# Side-chain swaps in a minibinder against a Pseudomonas immunity protein

The starting design is a 93-residue minibinder that lays its third and fourth helices across the strands and nearby loops of its target, a pyocin S6 family toxin immunity protein from Pseudomonas.

Target sequence: MKREFLYISGFLRDDGGDDSLKYELEVPSEFQSAVLAVMGWESLDGSQGYGWELTPDQVAQISAALGQRLPTALSLFIETLVSD

Starting binder: QSPKEYIDKILSALEKIKKKFGDDKEIKELADILIDKAKELKSIETSLLIPILFVYKKIIDLANNVDDPAIVIDLLKNIILNLDALIEEAKSQ

Folding the sequences together gives this model.
Amino acid sequence: MKREFLYISGFLRDDGGDDSLKYELEVPSEFQSAVLAVMGWESLDGSQGYGWELTPDQVAQISAALGQRLPTALSLFIETLVSD
Amino acid sequence: QSPKEYIDKILSALEKIKKKFGDDKEIKELADILIDKAKELKSIETSLLIPILFVYKKIIDLANNVDDPAIVIDLLKNIILNLDALIEEAKSQ
């Protein structure tokens, strides 16, 4: 079963050798439209296959839309994923 | 670091994945596809540092921390989409 969804991933900001994933969140479908609006995207296609680094303002707006705090000390990226 | 240096790191990480999951034919095939795409991207002069860095971080986290072959397959398929988008953007610059 194929589905598309917004996915947020977080990594340490520095280049100090720890490249491991520190945070991940699949955006629940009920919040998808609000998160797309923060990104200025009309649909999931707005991601264009890229991972987009979230600005501090976008992190704050997405946190408010989701009702949960996203980590502010990480570099957060958003992309559209496809799962079978 | 430069885009080409991160692409070299991507290539090394993909070889790690092939070694770790060498018995899985689908993983080997997907990793080989990604290796070819990374080499294609390396051949294009580009300034796309942050998007390439993001792909590298996804691949190295996968190589080091993911053990379930089904999850590896799903992640590699999405990374193909990432590299395809990067190649198209690099060509347009």

On helix 3, binder Phe54 rests against target Phe11, Gly51, Phe77 and Glu79, while binder Lys57 and Lys58 form salt bridges with target Asp19 and Glu79, respectively. On helix 4, binder Lys77 pairs with target Asp84, binder Asn78 lies against target Leu81, and binder Leu86 and Glu89 meet target Tyr50. All structures and binding effects here are computed predictions, not experimental measurements.

Each variant is compared with its parent, the best design up to that point. Swaps are always in the binder.

## 1. Positions 57 and 77

Swapping lysine 57 to asparagine and lysine 77 to tyrosine is expected to give a much weaker binder. The parent's lysines pair with target Asp19 and Asp84, and both replacements are uncharged. The variant cannot be placed reliably on the target, however, so the cause remains uncertain. The starting design stays the parent.

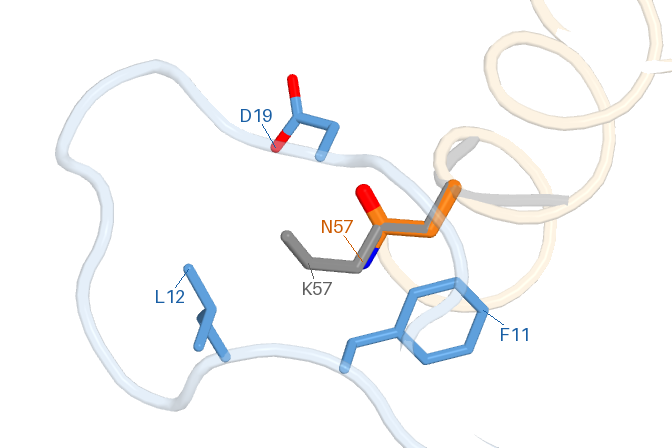
Lysine 57 to asparagine, overlaid on the parent's pose, with the old side chain gray, the new one orange and target Phe11, Leu12 and Asp19 blue. Throughout, dashed lines are the polar contacts of just the one model drawn; some don't hold up in repeat predictions, and the text doesn't count them.

## 2. Positions 71 and 75

Changing isoleucine 71 to arginine and leucine 75 to phenylalanine is expected to enhance affinity greatly. Neither old residue has a lasting target contact. Arg71 now forms a salt bridge with target Glu24, and the larger Phe75 reaches target Tyr7 and Leu81. Together they probably widen the interface enough to outweigh a lost hydrogen bond from binder Glu89 to target Tyr50. Both swaps are carried forward.

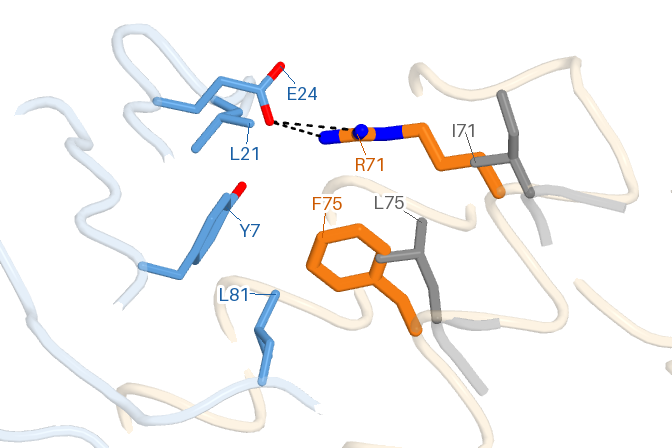
Isoleucine 71 to arginine and leucine 75 to phenylalanine, with target Tyr7, Leu21, Glu24 and Leu81.

## 3. Positions 54 and 58

With phenylalanine 54 to methionine and lysine 58 to asparagine, the modelled interaction gets much weaker. In the parent, Phe54 lies against target Gly51, Phe77 and Glu79, and Lys58 pairs with that glutamate. No dependable binding arrangement emerges for the variant, so contacts cannot show which swap is responsible. Neither is kept.

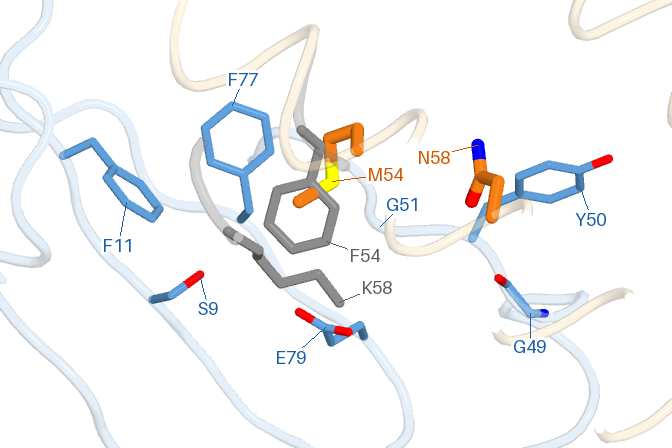
Phenylalanine 54 to methionine and lysine 58 to asparagine, near target Phe11, Gly51, Phe77 and Glu79.

## 4. Positions 60 and 75

The variant carrying isoleucine 60 to valine and phenylalanine 75 to methionine comes out far behind in the prediction. The shorter Val60 only grazes target Asp19, and Met75 loses the ring's contacts with target Tyr7 and Leu81. Binder Glu89 regains its hydrogen bond to target Tyr50, but that apparently cannot offset the thinner packing. The parent stands.

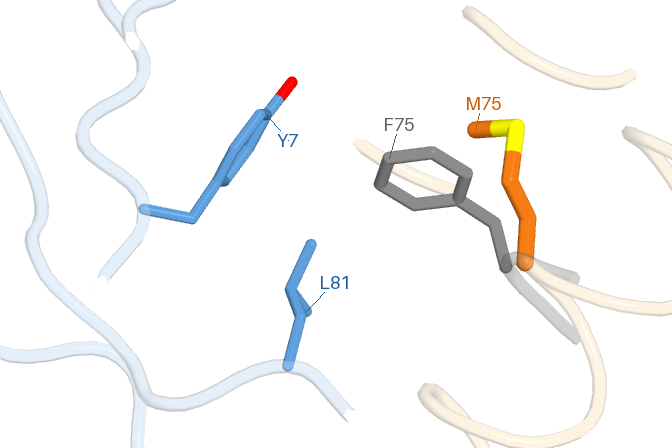
Phenylalanine 75 to methionine, beside target Tyr7 and Leu81.

## 5. Positions 86 and 89

Swapping leucine 86 to serine and glutamate 89 to glutamine is predicted to destabilize the complex severely. Leu86 sits against target Tyr50, which the small, polar serine scarcely reaches. Gln89 keeps contact with that tyrosine and adds a hydrogen bond, and the backbone of binder Ala85 also bonds to it. This suggests that hydrogen bonds are a poor substitute for nonpolar cover on the ring. Both swaps are dropped.

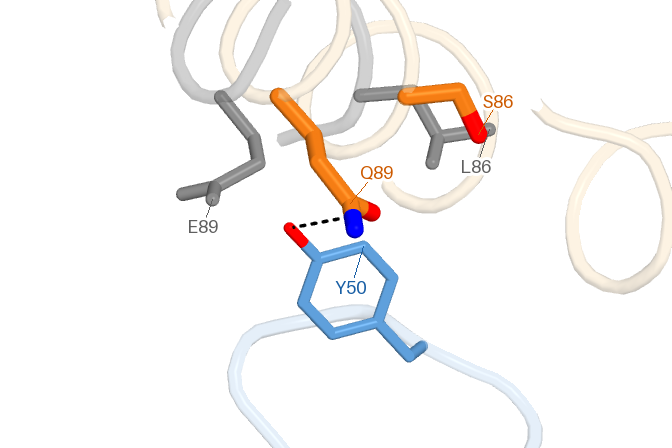
Leucine 86 to serine and glutamate 89 to glutamine, around target Tyr50.

## 6. Positions 56 and 60

With tyrosine 56 to lysine and isoleucine 60 to asparagine, the modelled interaction gets stronger. Tyr56 hardly meets target Asp19, whereas Lys56 forms salt bridges with target Asp15 and Asp19. Asn60 keeps the isoleucine's contact with Asp19 and adds a hydrogen bond. A positive charge and an amide plausibly suit this acidic loop better.

Elsewhere, binder Tyr6 reaches target Asp15, binder Ile50 meets target Phe77, and binder Lys57 bonds to the backbone of target Asp14. This variant becomes the parent.

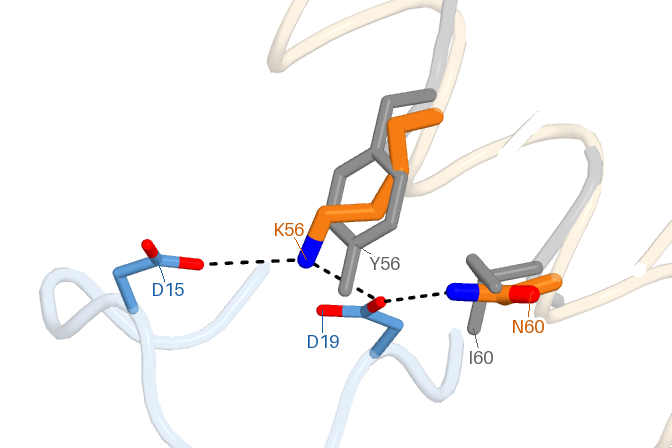
Tyrosine 56 to lysine and isoleucine 60 to asparagine, with target Asp15 and Asp19.

## 7. Positions 54 and 74

Changing phenylalanine 54 to leucine and aspartate 74 to phenylalanine is predicted to stabilize the complex. Leu54 retains contact with target Phe11, Gly51 and Phe77, though not Glu79. Asp74 hydrogen-bonds to target Ser83 but sits near the negative target Asp84. Phe74 instead lies against target Leu81 and Ser83, probably relieving repulsion while burying nonpolar surface.

Binder Pro51 and Leu81 gain contacts with target Tyr50 and Val82, respectively. Binder Tyr6, Lys57 and Lys58 lose theirs with target Asp15, Asp14 and Phe11, in that order. Both swaps are kept.

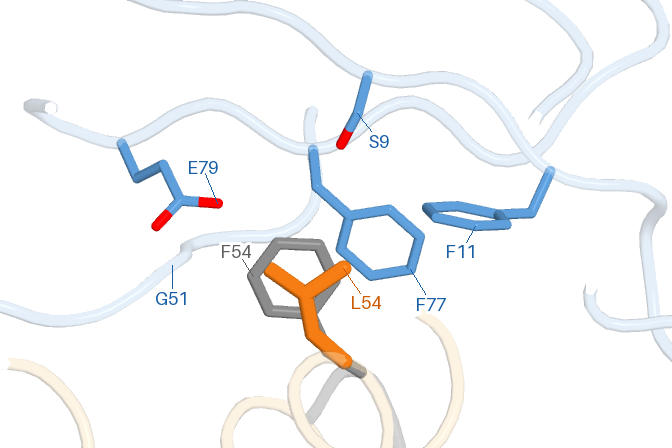
Phenylalanine 54 to leucine, among target Phe11, Gly51, Phe77 and Glu79.

## 8. Positions 50 and 54

Combining isoleucine 50 to alanine with leucine 54 to arginine is expected to reduce affinity. Ala50 no longer reaches target Phe77, while Arg54 touches that ring but loses target Phe11 and Gly51. Binder Lys57 also trades its salt bridge with target Asp19 for backbone hydrogen bonds to target Leu12 and Asp14. Less nonpolar bulk and an added charge likely fit this aromatic patch poorly. The parent is retained.

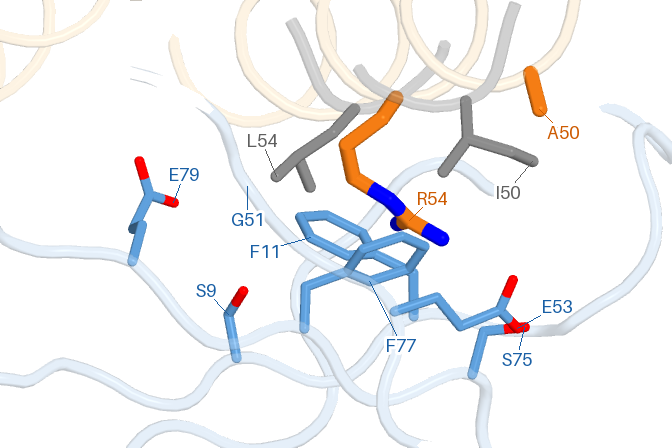
Isoleucine 50 to alanine and leucine 54 to arginine, near target Phe11, Gly51 and Phe77.

## 9. Positions 78 and 89

The variant with asparagine 78 to tyrosine and glutamate 89 to methionine is expected to be a far weaker binder. Asn78 touches target Leu81 and hydrogen-bonds to the backbone of target Val82. Tyr78 spreads across target Glu79, Thr80 and Leu81, bonding to the Thr80 backbone instead. Met89 meets target Tyr50 more fully than the glutamate does.

Meanwhile, binder Lys77, Leu81 and Asn82 lose their respective links to target Asp84, Val82 and Glu79. The bulky tyrosine may unsettle helix 4, although its effect is not isolated. Neither swap is kept.

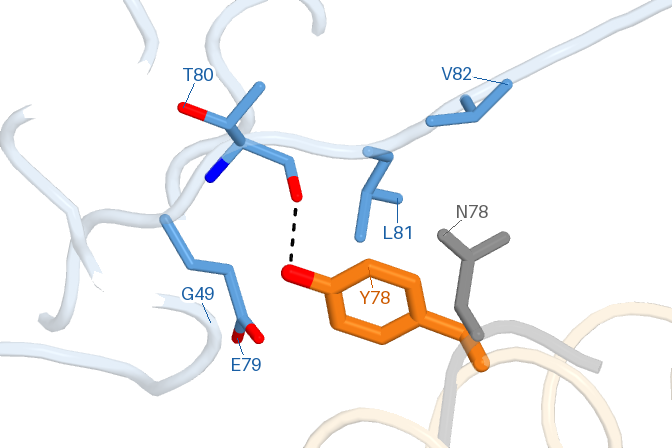
Asparagine 78 to tyrosine, alongside target Glu79, Thr80, Leu81 and Val82.

## 10. Positions 57 and 58

Swapping lysine 57 to arginine and lysine 58 to leucine leaves predicted affinity about the same. Arg57 preserves the contact with target Phe11 and the salt bridge to target Asp19, adding a backbone hydrogen bond to target Leu12. Leu58 exchanges a salt bridge with target Glu79 for contact with Phe11, and binder Asn82 also loses its bond to Glu79. Gains and losses seem to cancel, and the parent stays.

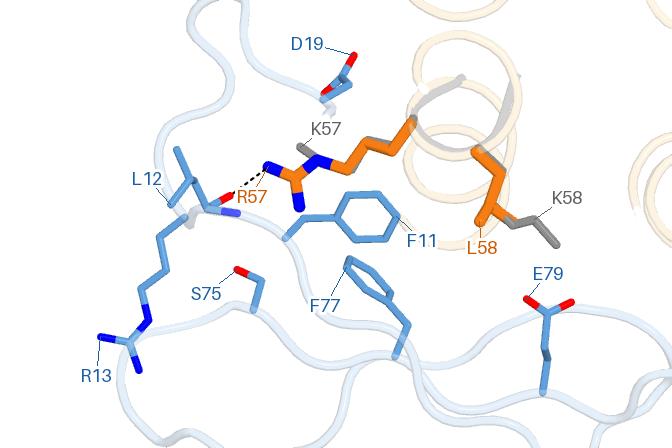
Lysine 57 to arginine and lysine 58 to leucine, with target Phe11, Leu12, Asp19 and Glu79.

## 11. Positions 77 and 81

With lysine 77 to arginine and leucine 81 to arginine, the design comes out roughly level in the prediction. Arg77 only brushes target Asp84, losing the salt bridge. Arg81 maintains contact with target Val82, presumably through its hydrocarbon stem, and hydrogen-bonds to the backbone of target Thr80. Neither swap is adopted.

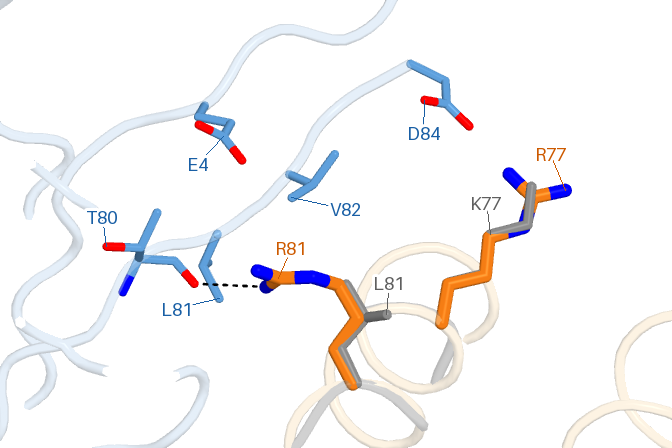
Lysine 77 to arginine and leucine 81 to arginine, near target Thr80, Val82 and Asp84.

## 12. Positions 71 and 77

Changing arginine 71 to lysine and lysine 77 to threonine makes little difference to the modelled interaction. Lys71 still pairs with target Glu24, so either positive side chain appears to serve. Thr77 loses hold of target Asp84, suggesting that a salt bridge to the very end of the target chain contributes little here. The parent is unchanged.

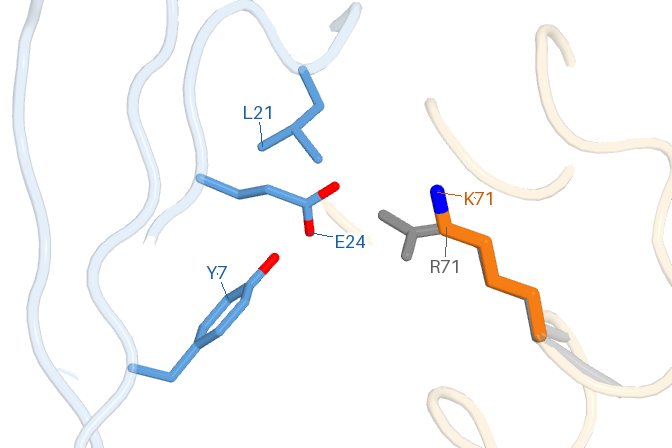
Arginine 71 to lysine, with target Tyr7, Leu21 and Glu24.

## 13. Positions 58 and 77

The variant carrying lysine 58 to phenylalanine and lysine 77 to histidine is expected to bind about as well as the parent. The salt bridges to target Glu79 and Asp84 disappear, and His77 finds no lasting partner. Phe58 settles against target Tyr7, Ser9 and Phe11, where aromatic packing may compensate. These swaps are not carried forward.

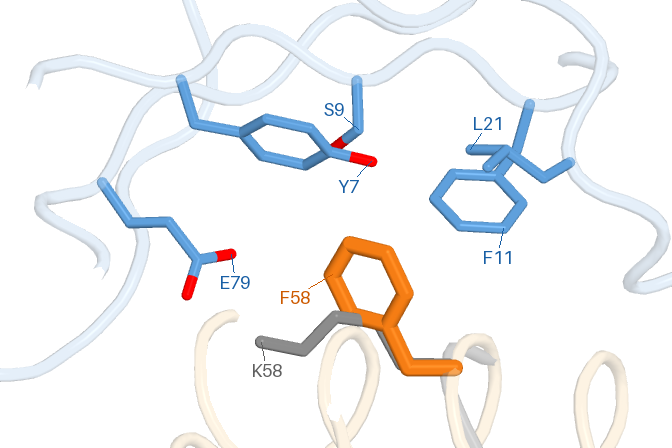
Lysine 58 to phenylalanine, among target Tyr7, Ser9, Phe11 and Glu79.

## 14. Positions 57 and 61

Pairing lysine 57 to arginine with aspartate 61 to glutamate is predicted to leave the complex about as stable. Arg57 again keeps the lysine's contacts and bonds to the backbone of target Leu12. Glu61, like the aspartate, touches target Ser20 and Leu21 and accepts a hydrogen bond from the Leu21 backbone. Preserved charges and partners probably explain the tie, and the parent remains.

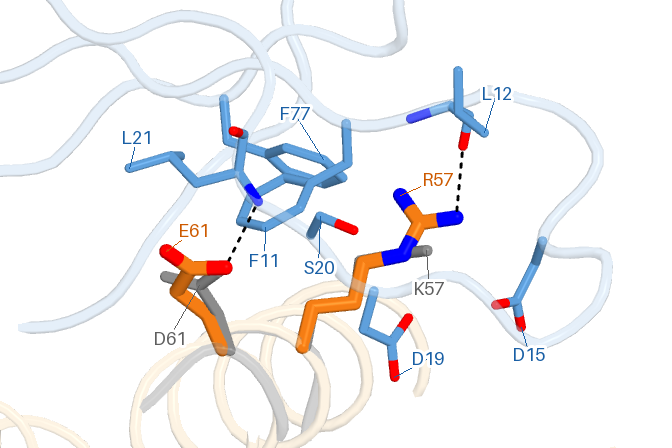
Lysine 57 to arginine and aspartate 61 to glutamate, with target Phe11, Leu12, Asp19, Ser20 and Leu21.

## 15. Positions 50 and 61

Swapping isoleucine 50 to lysine and aspartate 61 to tryptophan is expected to have little effect on affinity. Lys50 leaves target Phe77 for a salt bridge with target Glu53. Trp61 still covers target Ser20 and Leu21 without the backbone hydrogen bond, and binder Asn65 touches Ser20 but no longer bonds to it. The new charge pair may balance these losses. Neither swap is retained.

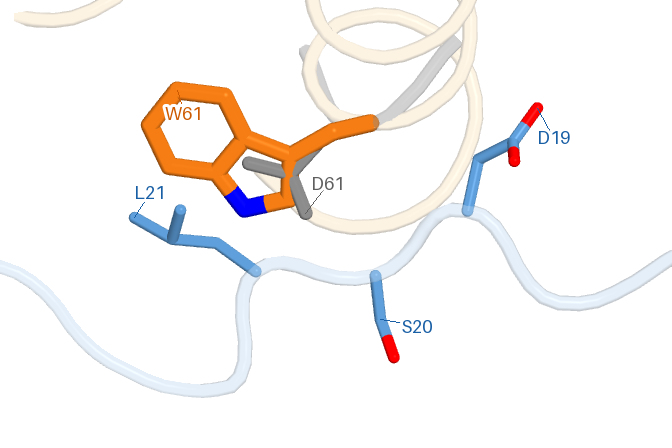
Aspartate 61 to tryptophan, beside target Asp19, Ser20 and Leu21.

## 16. Positions 57 and 89

With lysine 57 to methionine and glutamate 89 to aspartate, the modelled interaction holds about steady. Met57 loses the salt bridge but still touches target Phe11 and Asp19, and it also reaches target Phe77. Asp89 turns a glancing contact with target Tyr50 into closer packing and a hydrogen bond. Reach may matter more than charge at binder position 57, at least with Lys56 next door. The parent stands.

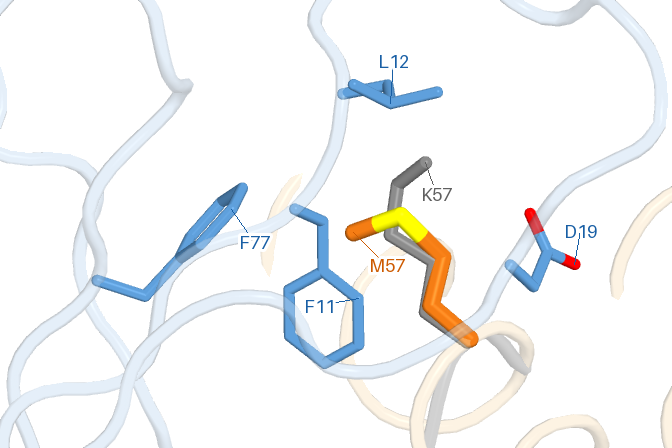
Lysine 57 to methionine, with target Phe11, Leu12, Asp19 and Phe77.

## 17. Positions 51 and 74

The variant with proline 51 to isoleucine and phenylalanine 74 to valine comes out behind in the prediction. Ile51 meets target Tyr50 as the proline does. Val74 loses the ring's seat on target Leu81 and Ser83, only skimming target Val82 and Ser83. Although binder Phe75 now touches target Leu81, binder Leu81 loses target Val82. Reduced bulk at position 74 is the likelier cause, and both swaps are dropped.

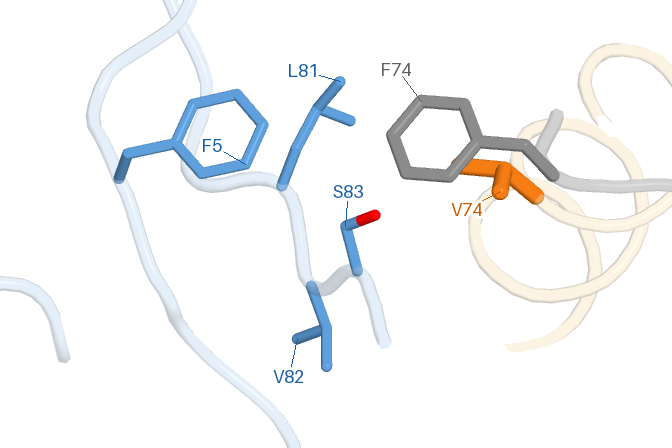
Phenylalanine 74 to valine, near target Phe5, Leu81, Val82 and Ser83.

## What this target wants from a binder

The best design overall is variant 7, which is expected to be a much stronger binder than the start. It carries phenylalanine 54 to leucine, tyrosine 56 to lysine, isoleucine 60 to asparagine, isoleucine 71 to arginine, aspartate 74 to phenylalanine and leucine 75 to phenylalanine.

Final binder: QSPKEYIDKILSALEKIKKKFGDDKEIKELADILIDKAKELKSIETSLLIPILLVKKKINDLANNVDDPARVIFFLKNIILNLDALIEEAKSQ

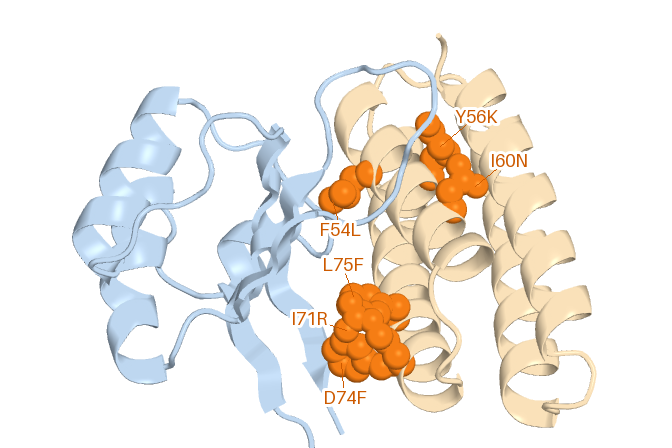
The final complex, with the target pale blue, the binder pale orange and side chains that differ from the start as orange spheres.

Because the swaps come in pairs, preferences at single positions are inferences. The predictions favor nonpolar cover over the target's hydrophobic residues: binder Leu54 on target Phe11 and Phe77, binder Phe74 and Phe75 on target Leu81 and Tyr7, and binder Leu86 on target Tyr50. Around these they favor polar partners: binder Lys56 and Asn60 facing target Asp19, arginine or lysine at binder position 71 facing target Glu24, and a compact binder Asn78 bonding to the backbone of target Val82.

Other binder positions look more flexible. Position 57 accepts the long side chains of lysine, arginine and methionine, positions 50 and 58 can use either packing or a salt bridge, and positions 61 and 77 tolerate quite different residues.

The predictions argue against shrinking binder positions 74 and 86, giving up the ring at 75, putting a charge at 54, adding bulk at 78, or placing an acid near target Asp84. Extra hydrogen bonds generally do not make up for lost packing on the main hydrophobic patches.